Substitutions in a nanobody modelled against a RelE/ParE family toxin

Target, a type II toxin-antitoxin system RelE/ParE family toxin from Thomasclavelia ramosa (possibly one domain of the protein): MDLNYKIEYTDSAINDLNHIVSYLSDYGNPMIITNFKNEIKRSLDNIKFFPKSHTIVFNQHGYDYYKLIIKNYIFIYHIDENNCKIIIFRIFHELEDYQNKLGY

Starting nanobody (VHH): QVQLVESGGGLVQPGGSLRLSCAASGFDFDITAMSWVRQAPGEGFEWVSSINILGWTRDGDSAKGRFTTSRDDAKNTLYLQMSNLQPEDTGVYYCATEYRFGGDPTFTSWGQGTQVTVSS

Structure prediction before any mutation:
């Protein structure tokens, strides 16, 4: 039986994504944004079925935080297993020092 | 040319519900972040909510727990489901295209608005 996790996101993750999309819009090529959107949708669907298949990058408050790489961006998420939720915590560019920014 | 047409406003009693729609054309709606903004009589504009290209929403303080923002990219339509409406929710409701610099939203194209009146 497959668990059907629901994707949720923090306000910080929403702001992170919106900033990335605005940055990409400055290049004026809508195909880049369309492709990014489709890659995100595919990757988020995959972690609904295989939520623990990615690298754990830190543990905090009883949660393991996983790293999901999509294009040039790193999605940090954790799993609330009791409520069948996957929480997208933050989104960083691959060149950012996200461990230092998160205090690790 | 960007066109945004709001509809669904009207007169309701306190505690009532309304569903606003915004029909969009002239741009790539499915890759554009959208917002609802309102203006009460004699006041400035108040941000109500935003929804990004993945359907992730943020609500302003006045909307939390009462309003639900959604989008249908296949129909190029933005929605605002309002419940438990109160007289202070009276105003003109606009949909707008959203663009962000450094985390600050800028609303670049606006509809004509739809009037919502909450009164006994």
């Amino acid at each position: 039986m497959d668990l059907n996790y629901k994707i949720e996101y923090t306000d910080s993750a929403i702001n992170d994504l919106n900033h990335i999309v605005s940055y990409l819009s400055d290049y004026g090529n809508p195909m880049i944004i369309t492709n990014f959107k489709n890659e995100i949708k595919r990757s988020l669907d995959n972690i609904k079925f295989f939520p623990k298949s990615h690298t754990i990058v830190f543990n905090q408050h009883g949660y393991d935080y996983y790293k999901l790489i999509i294009k040039n961006y790193i999605f940090i998420y954790h799993i609330d297993e009791n409520n069948c939720k996957i929480i997208i915590f933050r989104i960083f560019h691959e060149l950012e020092d996200y461990q230092n920014k998160l205090g690790y | 040319q960007v066109q945004l047409v709001e509809s669904g406003g009207g007169l309701v009693q306190p505690g009532g519900s309304l569903r606003l729609s915004c029909a969009a054309s002239g741009f790539d709606f499915d890759i554009t972040a959208m917002s609802w903004v309102r203006q009460a009589p004699g006041e400035g504009f108040e941000w109500v909510s935003s929804i990004n290209i993945l359907g992730w929403t943020r609500d302003g303080d006045s909307a939390k727990g009462r309003f639900t923002t959604s989008r249908d990219d296949a129909k190029n339509t933005l929605y605002l489901q309002m419940s438990n409406l109160q007289p202070e929710d009276t105003g003109v409701y606009y949909c707008a295209t959203e663009y962000r610099f450094g985390g600050d939203p800028t609303f670049t194209s606006w509809g004509q608005g739809t009037q919502v009146t909450v009164s006994s």

The site comprised two helical stretches of the target, Asp11 to Asp26 and Pro30 to Leu44, together with strand residues including Tyr9 and Ile91. Residues were numbered sequentially along each chain, without an antibody numbering scheme. All structures and binding effects described here were computed, and none was measured.

In the starting model, the binder's CDR2 loop laid Ile53, Leu54 and Trp56 across a largely hydrophobic target surface that included Tyr9, Ile14, Leu17, Val21, Ile40 and Ile91. In CDR1, Ile31 rested on the target's Pro30, Ile33 and Thr34, while CDR3 met the first helix around Asn18, Ser22 and Asp26. The target's Lys37 hydrogen-bonded to the backbone of binder residues Asp30 and Ile53 and formed a salt bridge with framework Asp73. Each design was made from, and compared with, the best sequence up to that point, called the parent.

Design 1. Y99R ranked better than the starting nanobody. In CDR3, Tyr99 had rested against the target's Ser22 and hydrogen-bonded to Asp26. Arg99 instead formed a salt bridge with Asp26, and this pairing of opposite charges probably explained the gain. Binder Phe101 also made contact with Ser22, and binder Trp56 gained a hydrogen bond to the target's Tyr9. This design became the parent.

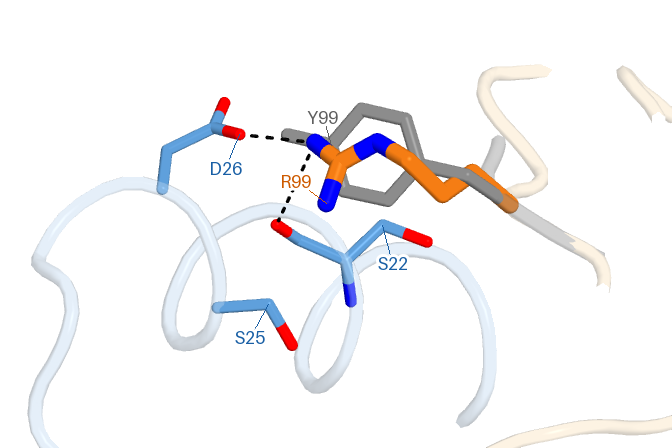
Y99R near target Ser22, Ser25 and Asp26, with the old side chain in gray, the new one in orange and target residues in blue. Only one of the repeated predictions is pictured each time, with dashes for its possible hydrogen bonds; some don't hold up in repeat predictions, and the text doesn't count them.

Design 2. D30K+I31V, both in CDR1, was predicted to impair binding severely. Lys30 kept the backbone hydrogen bond to the target's Lys37 but replaced a negative charge with a positive one near that lysine. The shorter Val31 still touched target Ile33 but lost Pro30. Charge repulsion, reduced packing or both could have been responsible, and the pair was discarded.

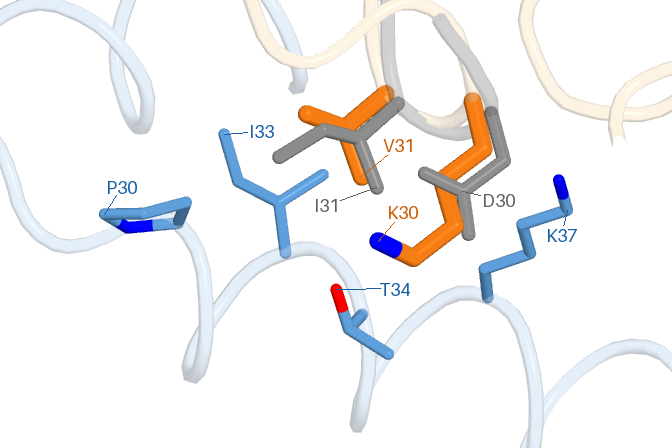
D30K+I31V with target Pro30, Ile33, Thr34 and Lys37.

Design 3. With F101L, the ranking was essentially unchanged. Leucine at this CDR3 position lay against the target's His19 and Ser22, as phenylalanine had, suggesting that a nonpolar side chain could serve here without an aromatic ring. The parent kept Phe101.

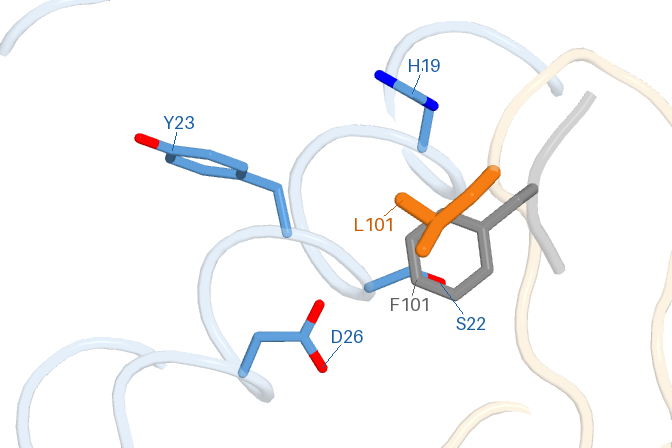
F101L beside target His19, Ser22, Tyr23 and Asp26.

Design 4. L54E+R58N ranked far worse and yielded no reliable model of the complex. In the parent's CDR2, Leu54 sat among the target's Leu17, Lys37, Ile40 and Lys41, while Arg58 lay on Ile14 and hydrogen-bonded to Asn15. Despite the nearby lysines, a carboxylate at position 54 may have been costly to bury against Leu17 and Ile40, although its effect could not be separated from that of Asn58. Neither was kept.

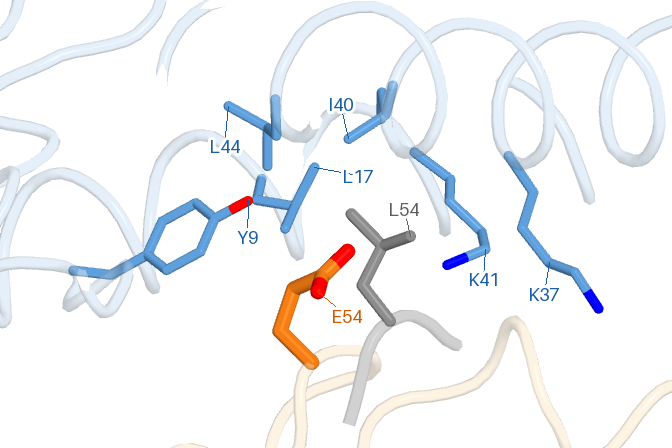
L54E among target Leu17, Lys37, Ile40, Lys41 and Leu44.

Design 5. The combination T32I+R99K was predicted to impair binding and was not adopted. CDR1 position 32 made no consistent target contact as either threonine or isoleucine. Lys99 preserved the salt bridge to the target's Asp26, but binder Phe101 lost its contact with Ser22. Lysine may have been a poorer fit than arginine, with its broader hydrogen-bonding group, or Ile32 may have acted indirectly.

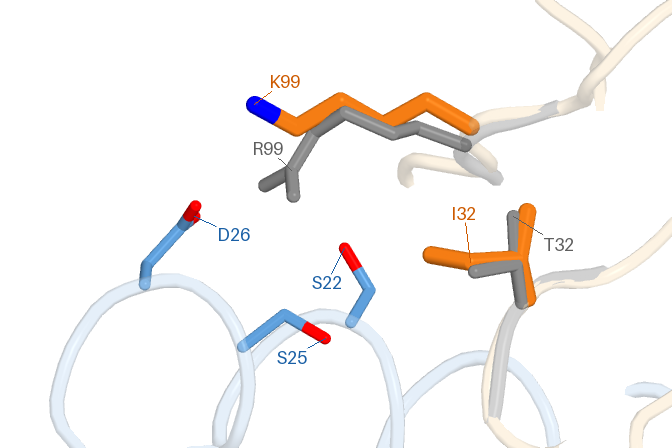
T32I+R99K, with target Ser22, Ser25 and Asp26 drawn.

Design 6. T57I+R58G was predicted to improve binding. In CDR2, Thr57 had only grazed the target's Ile14, and Ile57 grazed both Tyr9 and Ile14. Gly58 gave up the arginine's packing on Ile14 and its hydrogen bond to Asn15, and binder Trp56 lost its hydrogen bond to Tyr9. These contacts did not explain the gain, but they indicated that the Arg58 interactions were dispensable in this setting. Both substitutions were carried into the new parent.

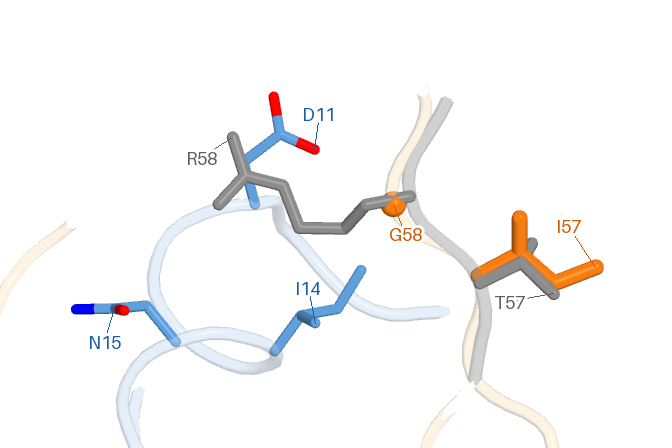
T57I+R58G near target Asp11, Ile14 and Asn15.

Design 7. I57F ranked worse than the new parent. Like isoleucine, phenylalanine made only glancing contact with the target's Tyr9 and Ile14, so the larger ring added no substantial packing. The contacts offered no clear reason for the decline, and Ile57 was retained.

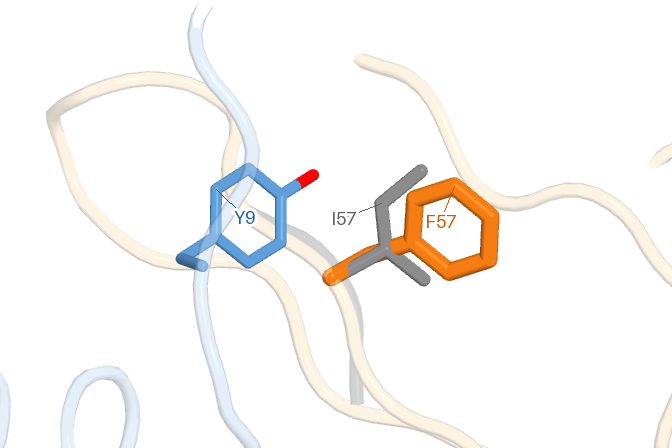
I57F next to target Tyr9.

Design 8. For G103I, the ranking was far worse. Gly103 in CDR3 had lightly touched the target's Asn15, whereas isoleucine made no persistent contact. Packing was also lost elsewhere, between binder Ile31 and target Thr34, binder Arg100 and target Asn18, and binder Phe101 and target His19. The branched side chain may have disturbed a loop shape that glycine allowed, shifting the binder on the target. Glycine stayed.

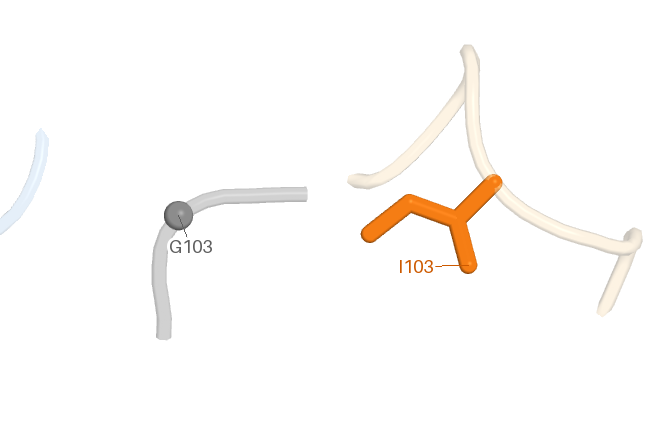
G103I, with the old binder laid onto the new pose and no target residue close enough to be drawn.

Design 9. W56R was predicted to impair binding sharply and was rejected. The CDR2 tryptophan had packed against the target's Tyr9, Ile14, Leu17 and Ile91. Arginine reached Tyr9 and Ile14 but lost Leu17 and Ile91, and a new contact between binder Phe101 and target Tyr23 did not compensate. This hydrophobic patch appeared to suit a broad aromatic ring much better than a flexible, charged chain.

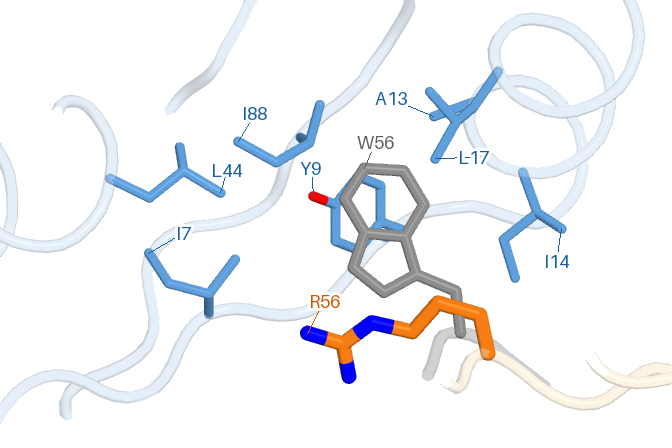
W56R with target residues including Tyr9, Ile14, Leu17 and Leu44.

Design 10. D30E+I53T ranked far worse, and the binder could not be placed with confidence. In the parent, both positions hydrogen-bonded through their backbone to the target's Lys37, and Ile53 also packed against Val21 and Lys37. Glutamate preserved the charge at position 30, whereas threonine made position 53 smaller and more polar. Lost hydrophobic packing was a plausible cause, though not an isolated one. The parent was unchanged.

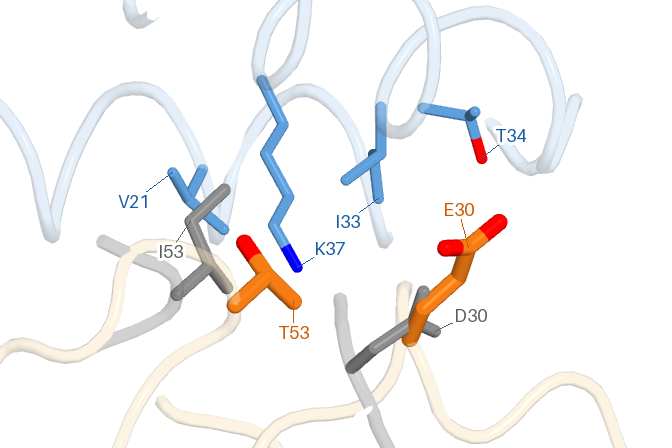
D30E+I53T near target Val21, Ile33, Thr34 and Lys37.

Design 11. A large impairment of binding was predicted for R99N. The short, neutral asparagine lost the salt bridge to the target's Asp26 and merely brushed Ser22, while binder Phe101 gained contact with Asp26 and lost His19. Together with design 1, this supported a long, positively charged side chain at position 99, and arginine was kept.

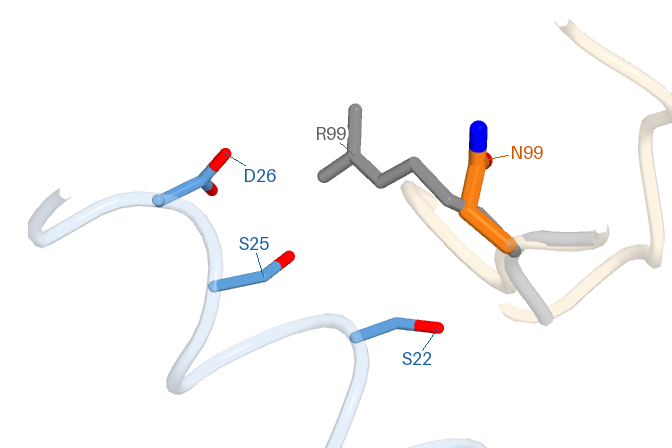
R99N beside target Ser22, Ser25 and Asp26.

Design 12. N52F+I53T ranked far below the parent and gave no dependable binding arrangement. Phenylalanine could not reproduce the hydrogen bond from the Asn52 side chain to the target's Asn18, and it added bulk to CDR2. Threonine again reduced the nonpolar surface available to target Val21. Either could have contributed, and both were dropped.

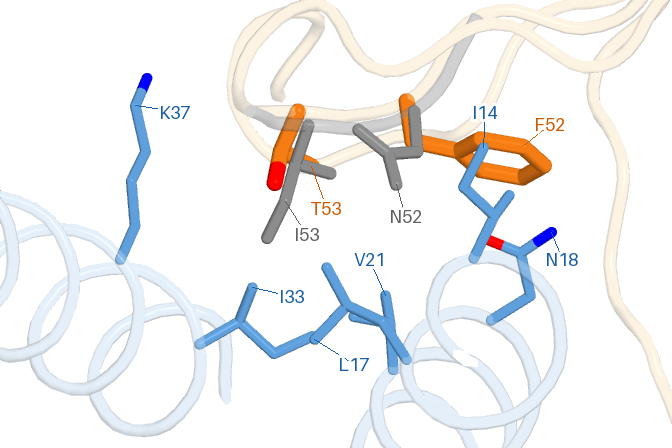
N52F+I53T with target residues including Leu17, Asn18, Val21 and Lys37.

Design 13. I53R+G102A was predicted to impair binding greatly, and no convincing complex emerged. Arginine introduced a positive charge where isoleucine had lain against the target's Val21 and the like-charged Lys37. In CDR3, alanine added a methyl group where Gly102 had just touched target His19, possibly restricting the loop. Their separate effects were unknown, and neither was retained.

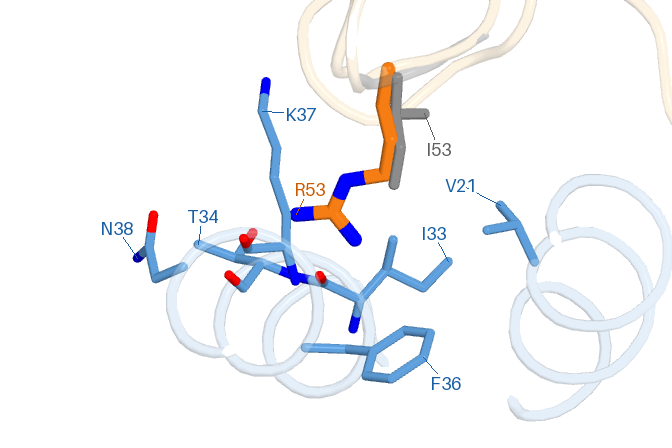
I53R near target Val21, Ile33 and Lys37, with the variant laid onto the earlier design's pose.

Design 14. D30N+I53T also ranked far worse, with the binder's position left uncertain. Asparagine removed the negative charge near the target's Lys37, although the parent's hydrogen bond there involved only the backbone of Asp30. Thr53 had now given this outcome with three different partners, which implicated it without testing it alone. The parent stood.

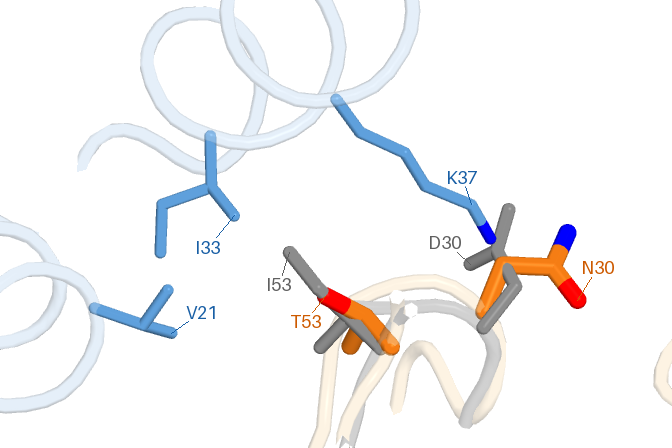
D30N+I53T near target Val21, Ile33 and Lys37, with the variant laid onto the earlier design's pose.

Design 15. With I53Q+G55M, the ranking fell far below the parent's and no trustworthy pose was obtained. Glutamine put a polar amide in place of the hydrocarbon that had covered the target's Val21. Methionine replaced Gly55, which had only skimmed target Tyr9 but may have allowed CDR2 to turn tightly. Both explanations remained possible, and the design was set aside.

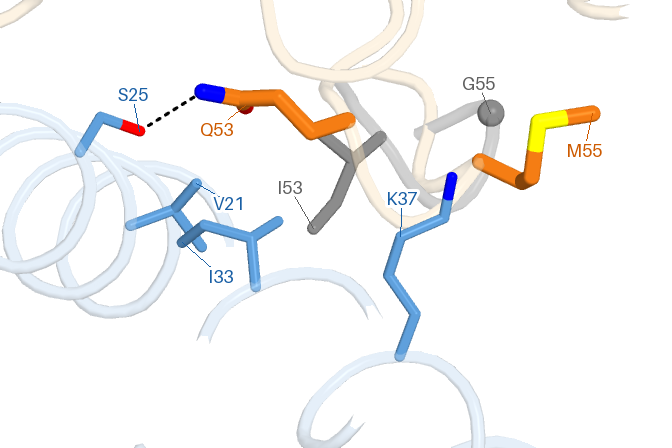
I53Q+G55M with target Val21, Ser25, Ile33 and Lys37.

Design 16. N52L was predicted to impair binding. Leucine exchanged the hydrogen bond to the target's Asn18 for packing on Ile14, Leu17 and Asn18, and the surrounding interface rearranged. Binder Glu98 now hydrogen-bonded to Asn18, and target Leu17 met binder Ile53 instead of Leu54. The target's Lys37 switched its salt bridge from binder Asp73 to Asp30 and lost its hydrogen bond to the Ile53 backbone. The small, polar asparagine apparently held CDR2 in a more favorable position, and it was kept.

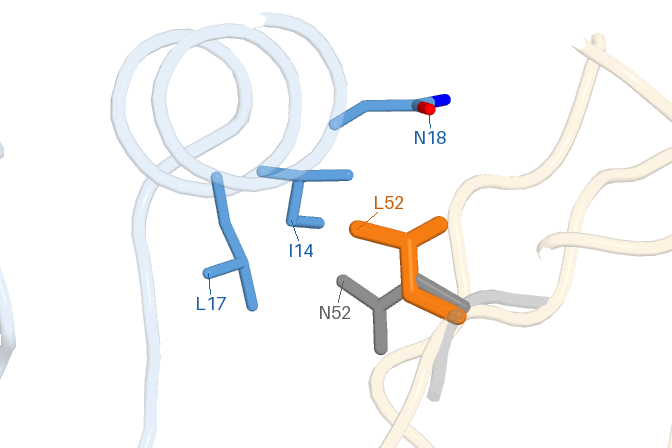
N52L against target Ile14, Leu17 and Asn18.

Design 17. I53P+L54T ranked far worse and produced no well-defined complex. Both replaced residues had packed against the target, Ile53 on Val21 and Lys37, and Leu54 on Leu17, Lys37, Ile40 and Lys41. Proline constrains the backbone, which here had hydrogen-bonded to Lys37, and threonine is shorter and more polar than leucine. Either change could have disrupted this part of CDR2, and neither was carried forward.

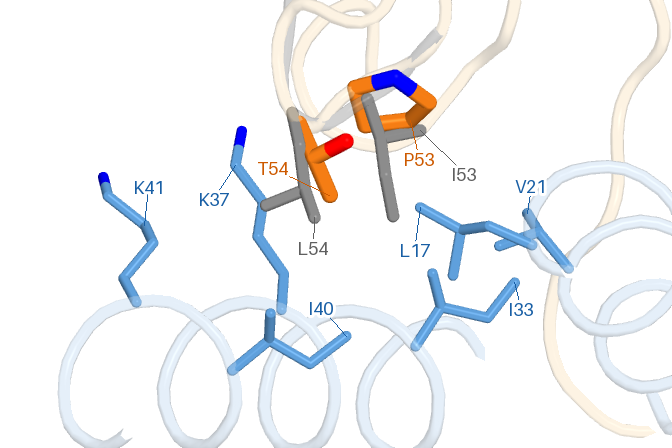
I53P+L54T near target Leu17, Val21, Lys37 and Ile40, with the variant laid onto the earlier design's pose.

Design 18. I53L+G58L ranked better and became the parent. Leu53 preserved both the packing on the target's Val21 and Lys37 and the backbone hydrogen bond to Lys37. Leu58 packed against target Asp11 and Ile14, where glycine had made no lasting contact. In CDR3, Arg100 gained a hydrogen bond between its backbone and that of target His19, and Phe101 reached Tyr23. The added packing at position 58 was a plausible source of the gain, but the two substitutions were not tested separately.

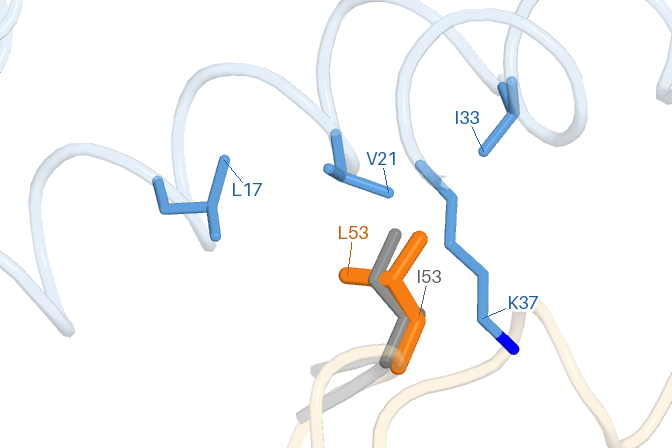
I53L with target Leu17, Val21, Ile33 and Lys37.

Design 18 was the best overall and ranked far better than the starting nanobody, with a confidently modelled interface. It differed from the start by I53L+T57I+R58L+Y99R.

Final sequence: QVQLVESGGGLVQPGGSLRLSCAASGFDFDITAMSWVRQAPGEGFEWVSSINLLGWILDGDSAKGRFTTSRDDAKNTLYLQMSNLQPEDTGVYYCATERRFGGDPTFTSWGQGTQVTVSS

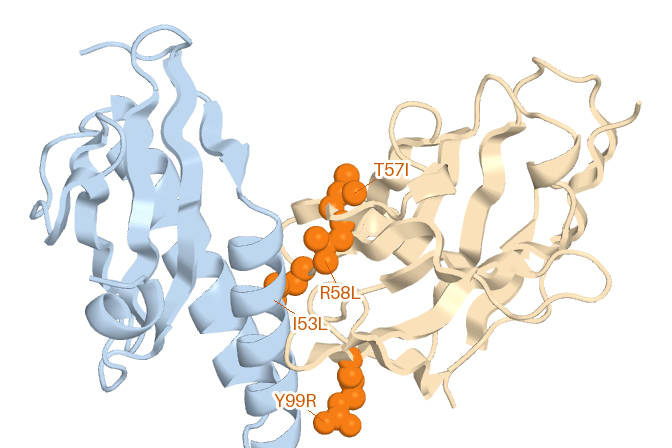
The whole final complex, with the target in pale blue, the binder in pale orange and the side chains that differ from the start as orange spheres.

Overall, the predictions favored a hydrophobic CDR2 surface flanked by specific polar contacts. The best-supported choices, each tested by single substitution, were Trp56 on the target's Tyr9, Ile14, Leu17 and Ile91, Arg99 opposite Asp26, Asn52 opposite Asn18, and glycine at binder position 103. Paired substitutions pointed, less directly, to leucine or isoleucine at position 53 against target Val21, Leu54 against Leu17 and Ile40, and Leu58 against Asp11 and Ile14. The final model also kept binder Ile31 on target Pro30, Ile33 and Thr34, binder Asp30 and Asp73 by target Lys37, and the CDR3 backbone hydrogen-bonded to target His19 and Ser22. Position 101 accepted phenylalanine or leucine.

The predictions disfavored arginine at position 56, a short neutral residue at 99, and bulky nonpolar side chains at 52 and 103, and they preferred isoleucine to phenylalanine at 57. Every design with a polar or charged residue at 53 or 54, or proline at 53, ranked far worse. Although each carried a second substitution, the pattern favored keeping both positions filled with leucine-sized aliphatic side chains.